# A minibinder for a STAS domain-containing protein

Target, a STAS domain-containing protein or one domain of it: MTAPHPTGVHAAPDPETATLTVRVTGELDDACGAELIAVVAAHLTGPAAPSAVRLDFGGLAGIDPLGLAALLMVRRHCAAAGAVLRLDGRPPFLERRLRRTNVFDHLTGA

Starting minibinder, 80 residues: DEFEREKRRLIRELKKDPNSVETYIKLLRAIFKDFGQPERFERLLRKAKRDPKARKIFREILEALRDFYLTVVRKEKAKQ

The two are predicted to dock like this:
Amino acid sequence: MTAPHPTGVHAAPDPETATLTVRVTGELDDACGAELIAVVAAHLTGPAAPSAVRLDFGGLAGIDPLGLAALLMVRRHCAAAGAVLRLDGRPPFLERRLRRTNVFDHLTGA
Amino acid sequence: DEFEREKRRLIRELKKDPNSVETYIKLLRAIFKDFGQPERFERLLRKAKRDPKARKIFREILEALRDFYLTVVRKEKAKQ
């Protein structure tokens, strides 16, 4: 059994692929969501803006309704910048929430 | 399932009136209830009424929901 990850937002830009990877760990709530939005928006409007944003949920342990709203807001930022959004490492509980609210196809491009 | 029924009802309302702010508020309320957090939504709504910073955040959340669900409604209309 792996210990739960502490809540965190960890950005790793990769200029070779023009991709920003943001690893989201722990509980995606209003505080984490605000940080996630701020980090993504800053990179999208800064120098060497990425063409793709990849959210990595491999360490995600939970999400609440404000966290779900934050994902929609991240998508809005990506769309405004012309960047592709990808949601990787989605645990089953996250997939269920995304499908249940009809946002799965919208957020994943399916 | 109670959430699925409410969601379908609200989407039908949006097909008739895609810009109904009240319907997006009801949708967000239903989402909070499905997470088991209905009182948290009511606290958020009360805070938005009295605090301009919270009101701005609440409006941004509703706008994000609207942008998403407008695409759902437009796709369903195009299929008909």
């Amino acid at each position: 059994m792996t210990a739960p990850h502490p809540t965190g937002v960890h950005a790793a830009p990769d200029p070779e692929t023009a991709t920003l990877t943001v690893r989201v760990t722990g509980e995606l709530d209003d505080a984490c969501g605000a940080e996630l939005i701020a980090v993504v928006a800053a990179h999208l409007t800064g120098p060497a803006a990425p063409s793709a944003v990849r959210l990595d949920f491999g360490g995600l342990a939970g999400i609440d309704p404000l966290g779900l709203a934050a994902l929609l807001m991240v998508r809005r930022h990506c769309a405004a910048a012309g960047a592709v959004l990808r949601l990787d490492g989605r645990p089953p509980f996250l997939e269920r929430r995304l499908r249940r609210t009809n946002v799965f196809d919208h957020l994943t491009g399916a | 399932d109670e959430f699925e029924r409410e969601k379908r009802r609200l989407i039908r309302e949006l097909k008739k009136d895609p810009n109904s702010v009240e319907t997006y508020i009801k949708l967000l309320r239903a989402i909070f209830k499905d997470f088991g957090q209905p009182e948290r939504f009511e606290r958020l709504l009360r805070k938005a009424k009295r605090d301009p910073k919270a009101r701005k955040i609440f409006r941004e959340i509703l706008e994000a929901l609207r942008d998403f669900y407008l695409t759902v409604v437009r796709k369903e209309k195009a299929k008909q």

The site is mostly helical. Target P65, L66, A69, L72, M73 and V103 offer nonpolar surface, alongside acidic D30, D64 and D105, basic R76, R97 and R100, and polar T101, N102 and H106. Binder helix 1 meets target R100, helices 2 and 3 face the region around target P65, and helix 4 runs past target L72 toward H106.

All structures and binding effects here are computed estimates, and none has been tested by experiment. Each candidate makes one replacement in the binder and is compared with the working design, the best so far.

## Target R76 and the P65 patch

Binder E63, on helix 4, only grazes target R76. What does E63L do?

Prediction: Affinity is expected to stay about the same, and E63 is retained. L63 makes a backbone hydrogen bond to target R76. The glutamate has little contact to give up, which may explain why its charge is dispensable.

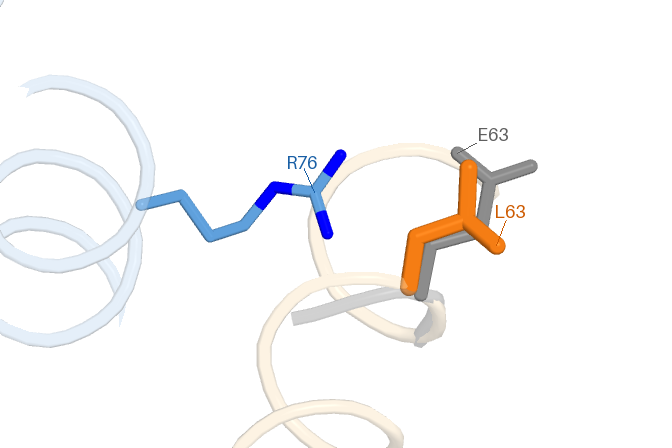
E63L beside target R76, with the old side chain in gray, the new one in orange and the target residue in blue. In every panel, a dashed line is a polar contact in that particular model; the text follows the consensus of the predictions, so the two can differ.

Binder F32, on helix 2, rests against target P65 and L66. How does F32Y fare?

Prediction: The calculation disfavors it, so F32 stays. Y32 keeps both partners, and binder I31 gains contacts with target P65 and T101, but binder Q37 loses target P65 and binder A64 loses target L72. The added hydroxyl may suit this nonpolar patch poorly and shift the surrounding fit.

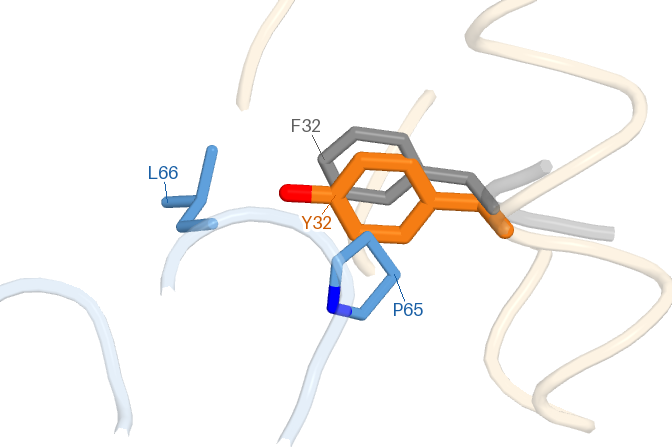
F32Y with target P65 and L66.

Binder F35, also on helix 2, contacts target I63, D64, P65 and R97. What follows from F35L?

Prediction: It is expected to reduce affinity greatly, and F35 is kept. L35 still meets target D64, P65 and R97 but no longer reaches I63. Binder I31 gains target P65 and T101, while binder Q37 loses its proline contact. Leucine is hydrophobic too, so the likely deficit is the reach and flat surface of the ring.

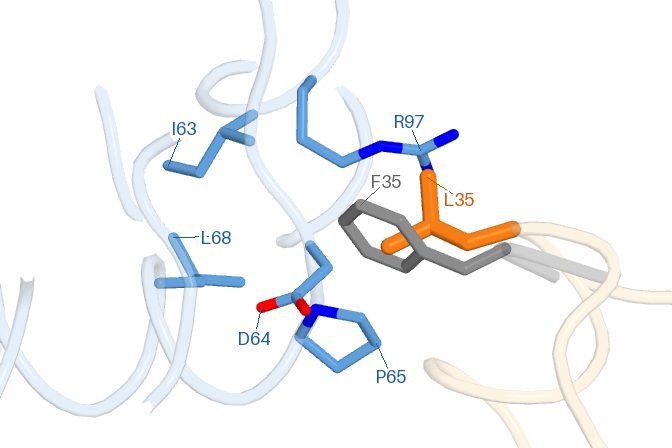
F35L among target I63, D64, P65, L68 and R97.

## Helix 4 along target L72

Binder L65 makes only marginal contact with target L72. What is the effect of L65M?

Prediction: This replacement is expected to enhance affinity, and it enters the working design. M65 also just brushes target L72, so its contacts do not explain the gain. A flexible, unbranched side chain might help the helix settle, but that is conjecture.

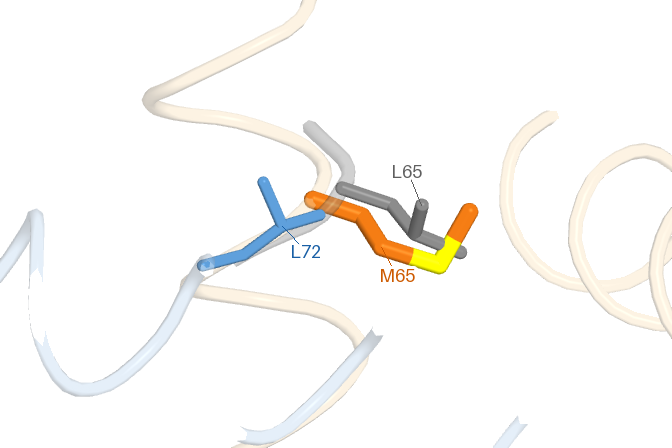
L65M next to target L72.

In the working design, binder F68 lies against target L72, R75, N102, V103 and H106. How does F68W compare?

Prediction: The calculation has no clear preference, and the candidate is set aside. W68 touches target N102, V103 and H106 and hydrogen-bonds to the N102 backbone, but gives up L72 and R75. Among other losses, binder Y69 no longer bonds to the backbone of target T101. The gains and losses plausibly cancel.

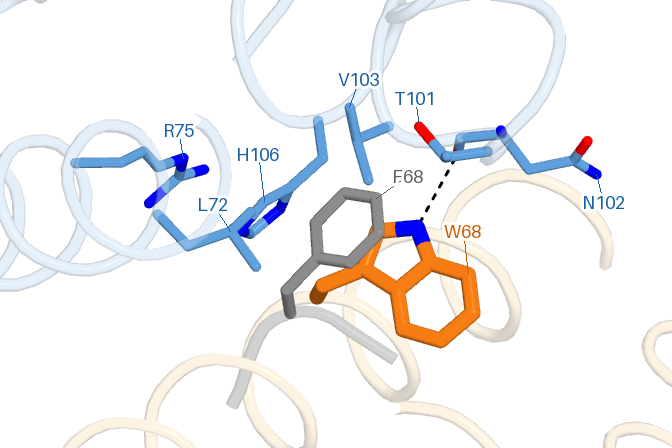
F68W with target L72, R75, T101, N102, V103 and H106.

Binder A64 sits against target L72 and M73. What happens with A64Y?

Prediction: The candidate is strongly disfavored by the calculation, and A64 remains. Y64 contacts target M73 and R76 but not L72, and the working design's salt bridge from binder E63 to target R76 disappears. A long, rigid ring with a polar tip probably cannot lie where the methyl group does.

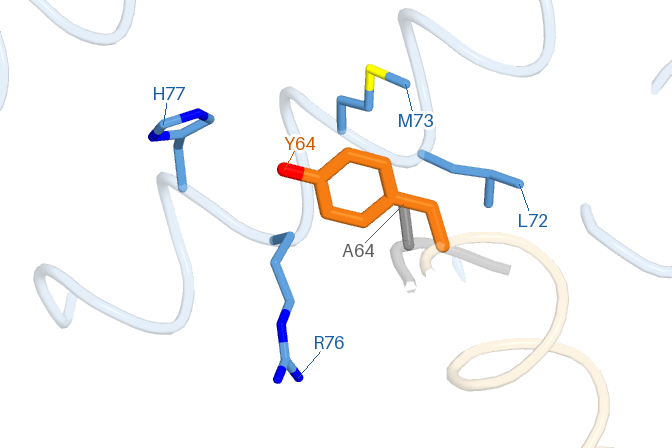
A64Y with target L72, M73, R76 and H77.

## Helix 2 against target P65

With M65 in the binder, its F35 still touches target I63, D64, P65 and R97. What does F35L do in this setting?

Prediction: Again it is expected to hurt badly, and F35 stays. L35 retains only target P65 and R97. Binder D34 loses its salt bridge to target R97, and binder Y69 its hydrogen bond to target T101. Both leucine candidates lose target I63, suggesting that the ring's reach matters.

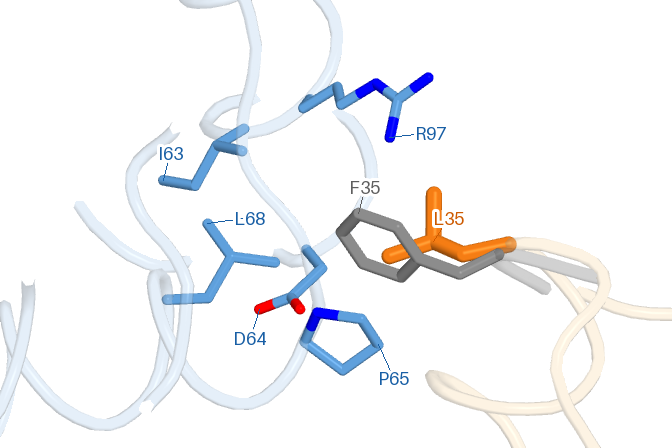
F35L beside target I63, D64, P65, L68 and R97.

Binder F32 likewise still meets target P65 and L66. How does F32Y fare alongside M65?

Prediction: Here the expected reduction in affinity is large, so F32 is kept. Y32 holds the same partners and binder I31 gains target P65. However, binder F35 loses target I63, binder Q37 loses target P65, and binder R40 loses its salt bridge to target D30. As before, accommodating the hydroxyl seems to disturb other contacts.

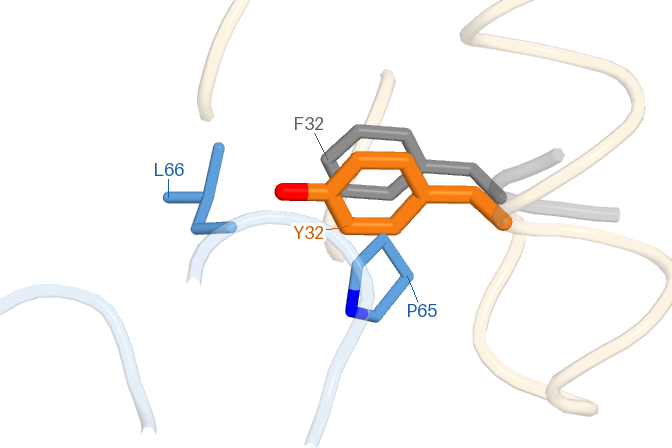
F32Y beside target P65 and L66.

## Helix 4 facing target V103 and H106

Binder F68 spans target L72, R75, N102, V103 and H106. What is expected of F68A?

Prediction: It is favored by the calculation and joins L65M in the working design. A68 itself touches only target V103 and H106, but contacts appear elsewhere: binder F3 with target T101, binder E60 with target M73, and binder Y69 with target V103. A close approach of like charges, binder R66 and target R76, also goes away. Removing the ring may let the whole binder seat better, outweighing the local contacts lost.

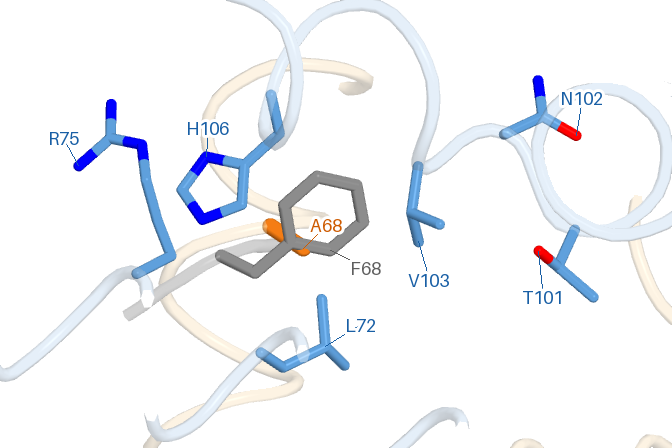
F68A with target L72, R75, T101, N102, V103 and H106.

Binder A68 now contacts target V103 and H106. What does A68M do?

Prediction: It is expected to hurt, and A68 stays. M68 adds target L72, binder F35 gains target L68, and binder Y69 trades target V103 for N102. Binder F3 loses target T101 and binder Q37 loses target P65. Even flexible bulk appears to undo part of the seating that alanine allows.

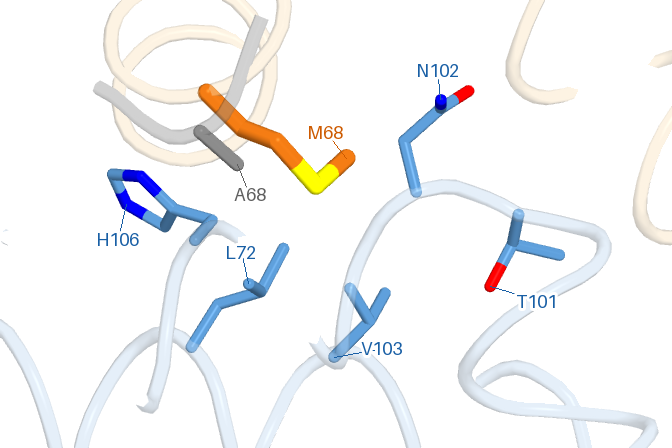
A68M with target L72, T101, N102, V103 and H106.

## Around target R97, N102 and R76

Binder D34, on helix 2, forms salt bridges with target R97 and R100 and also lies against R100. How does D34N compare?

Prediction: Little change in affinity is expected, and D34 is retained. N34 gives up both bridges but hydrogen-bonds to target R97, while binder K75 gains a bond to the backbone of target A110. These bonds may compensate, and salt bridges near solvent often contribute little net energy.

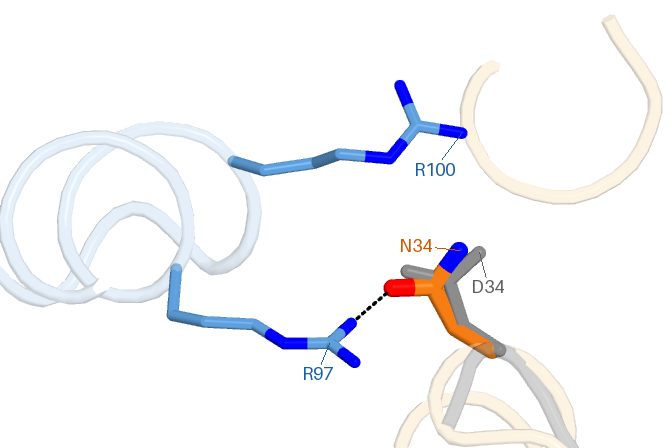
D34N with target R97 and R100.

Binder V72, on helix 4, leans on target N102. What follows from V72H?

Prediction: The calculation rates the two about equally, so V72 remains. H72 keeps the contact and adds a hydrogen bond to target N102, and binder T71 gains contact with target H106. The new bond may only repay the cost of drawing polar groups out of water.

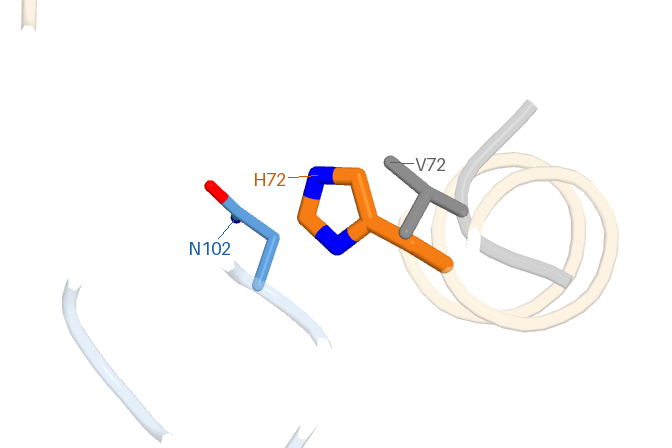
V72H next to target N102.

In this working design, binder E63 forms a salt bridge with target R76. What is the effect of E63Y?

Prediction: It is expected neither to help nor to hurt, and E63 stays. Y63 scarcely reaches target R76, and binder E60 loses target M73. The bridge seems dispensable, perhaps because binder D67 also pairs with that arginine.

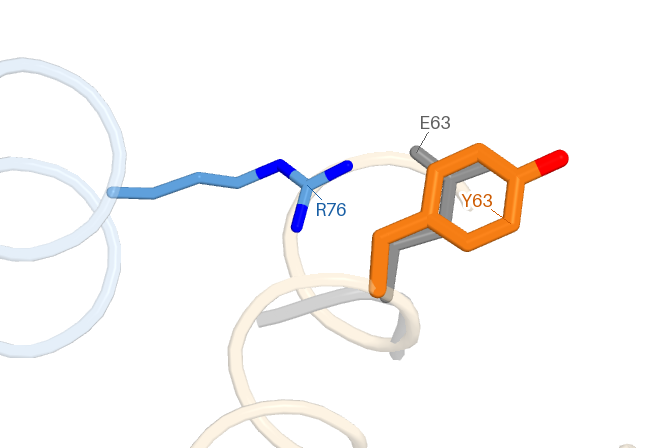
E63Y next to target R76.

## From target P65 across to D105

Binder Q37, in the loop after helix 2, touches target P65. What happens with Q37L?

Prediction: Predicted affinity is essentially unchanged, and the candidate is not carried forward. L37 still touches target P65. Binder D67 gains packing against target R76, while binder R40 loses its bridge to target D30 and binder E60 loses target M73. Either side chain apparently supplies enough surface for the proline.

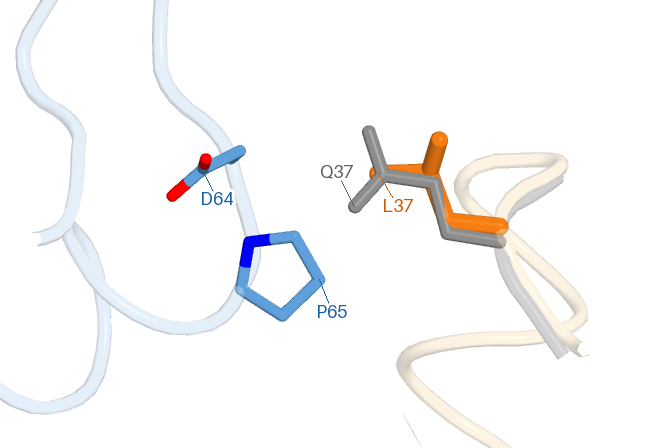
Q37L with target D64 and P65.

Binder A64 now contacts target L72, M73 and R76. How does A64L fare?

Prediction: The calculation is indifferent, so A64 is kept. L64 holds the same partners, with mixed gains and losses elsewhere. Unlike tyrosine, leucine preserves the contact with target L72, suggesting that shape matters as well as size. That comparison is imperfect, since the tyrosine candidate still carries binder F68.

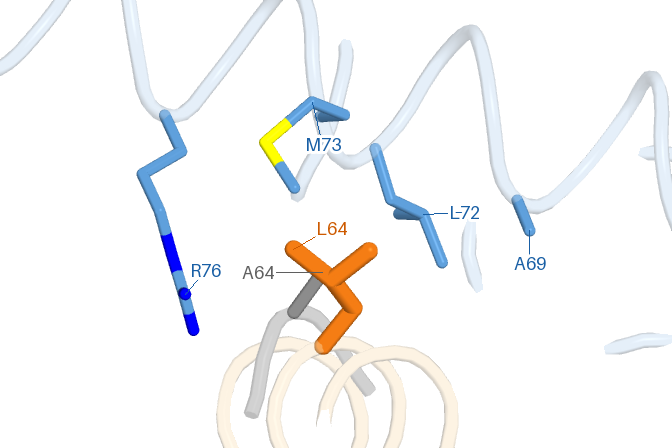
A64L among target A69, L72, M73 and R76.

Binder T71, on helix 4, lightly brushes target H106. What does T71N do?

Prediction: No appreciable effect is expected, and T71 remains. N71 hydrogen-bonds to target H106, but binder Y69 loses target V103. The polar gain may be offset by the lost packing.

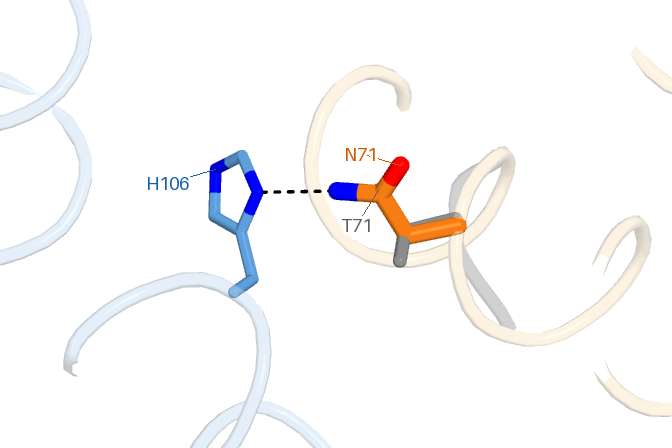
T71N beside target H106.

Binder R40, on helix 3, forms salt bridges with target D30 and D64. What is expected of R40H?

Prediction: The candidate comes out about level in the calculation, and R40 stays. H40 makes neither bridge and only skims target D64 and L66. As at binder position 34, the charge pairs seem to add little, possibly because water competes well for these groups.

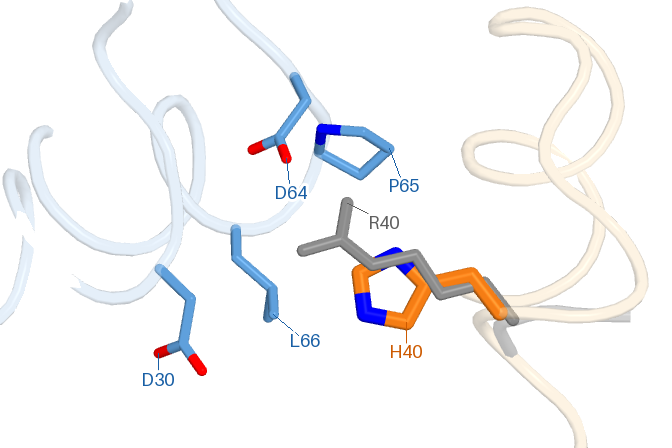
R40H with target D30, D64, P65 and L66.

Binder K75, on helix 4, forms a salt bridge with target D105. How does K75E compare?

Prediction: Affinity is expected to be much the same, and K75 is retained. E75 places a negative charge near target D105, and binder F3 loses target T101. The contacts do not explain this tolerance, though solvent may screen the repulsion.

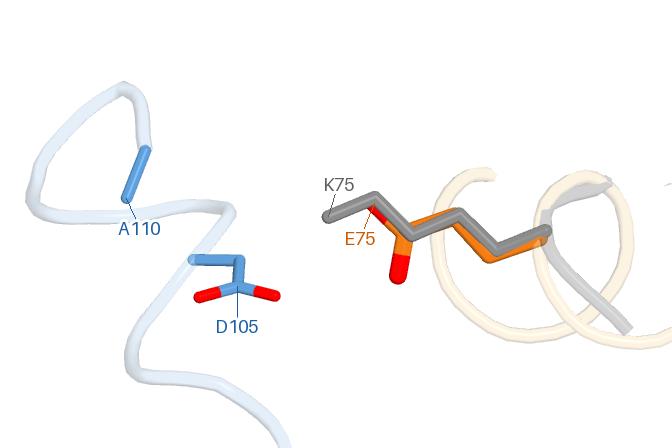
K75E with target D105 and A110.

## The whole interface

The best design overall carries L65M/F68A. The calculation favors it strongly over the start and models its interface with confidence.

Final sequence: DEFEREKRRLIRELKKDPNSVETYIKLLRAIFKDFGQPERFERLLRKAKRDPKARKIFREILEAMRDAYLTVVRKEKAKQ

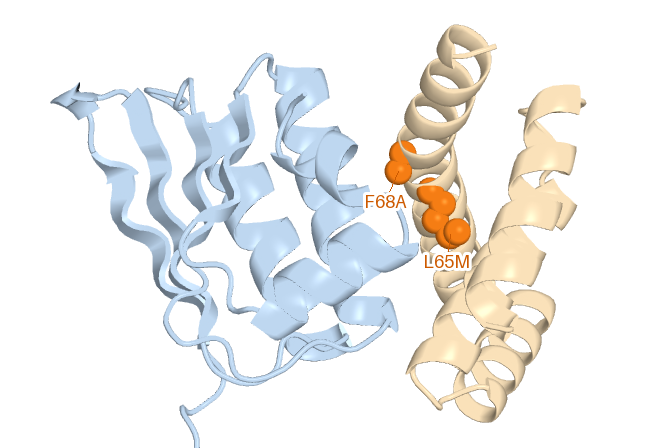
The final complex, with the target in pale blue, the binder in pale orange and the side chains changed by L65M/F68A as orange spheres.

The predictions favor phenylalanine at binder positions 32 and 35, covering the target's I63 to L66 stretch. These rings appear to carry much of the interface. Avoid tyrosine at 32 and leucine at 35: both look conservative, yet both are disfavored in each setting tried.

On binder helix 4, the predictions favor methionine over leucine at 65 and a small side chain at 68, facing target V103 and H106. Alanine there is preferred to phenylalanine or methionine, and tryptophan does no better than phenylalanine. Binder position 64 accepts alanine or leucine against target L72 and M73, whereas tyrosine is best avoided.

Polar contacts complete the modeled interface, including binder K7 with target R100 and N102, binder D67 with target R76, and binder Y69 with the target T101 backbone, though no candidate replaces these residues. The individual replacements at binder positions 34, 37, 40, 63, 71, 72 and 75 leave predicted affinity about the same. Against this target, the predictions reward well-fitted nonpolar side chains more than an extra hydrogen bond or charge pair.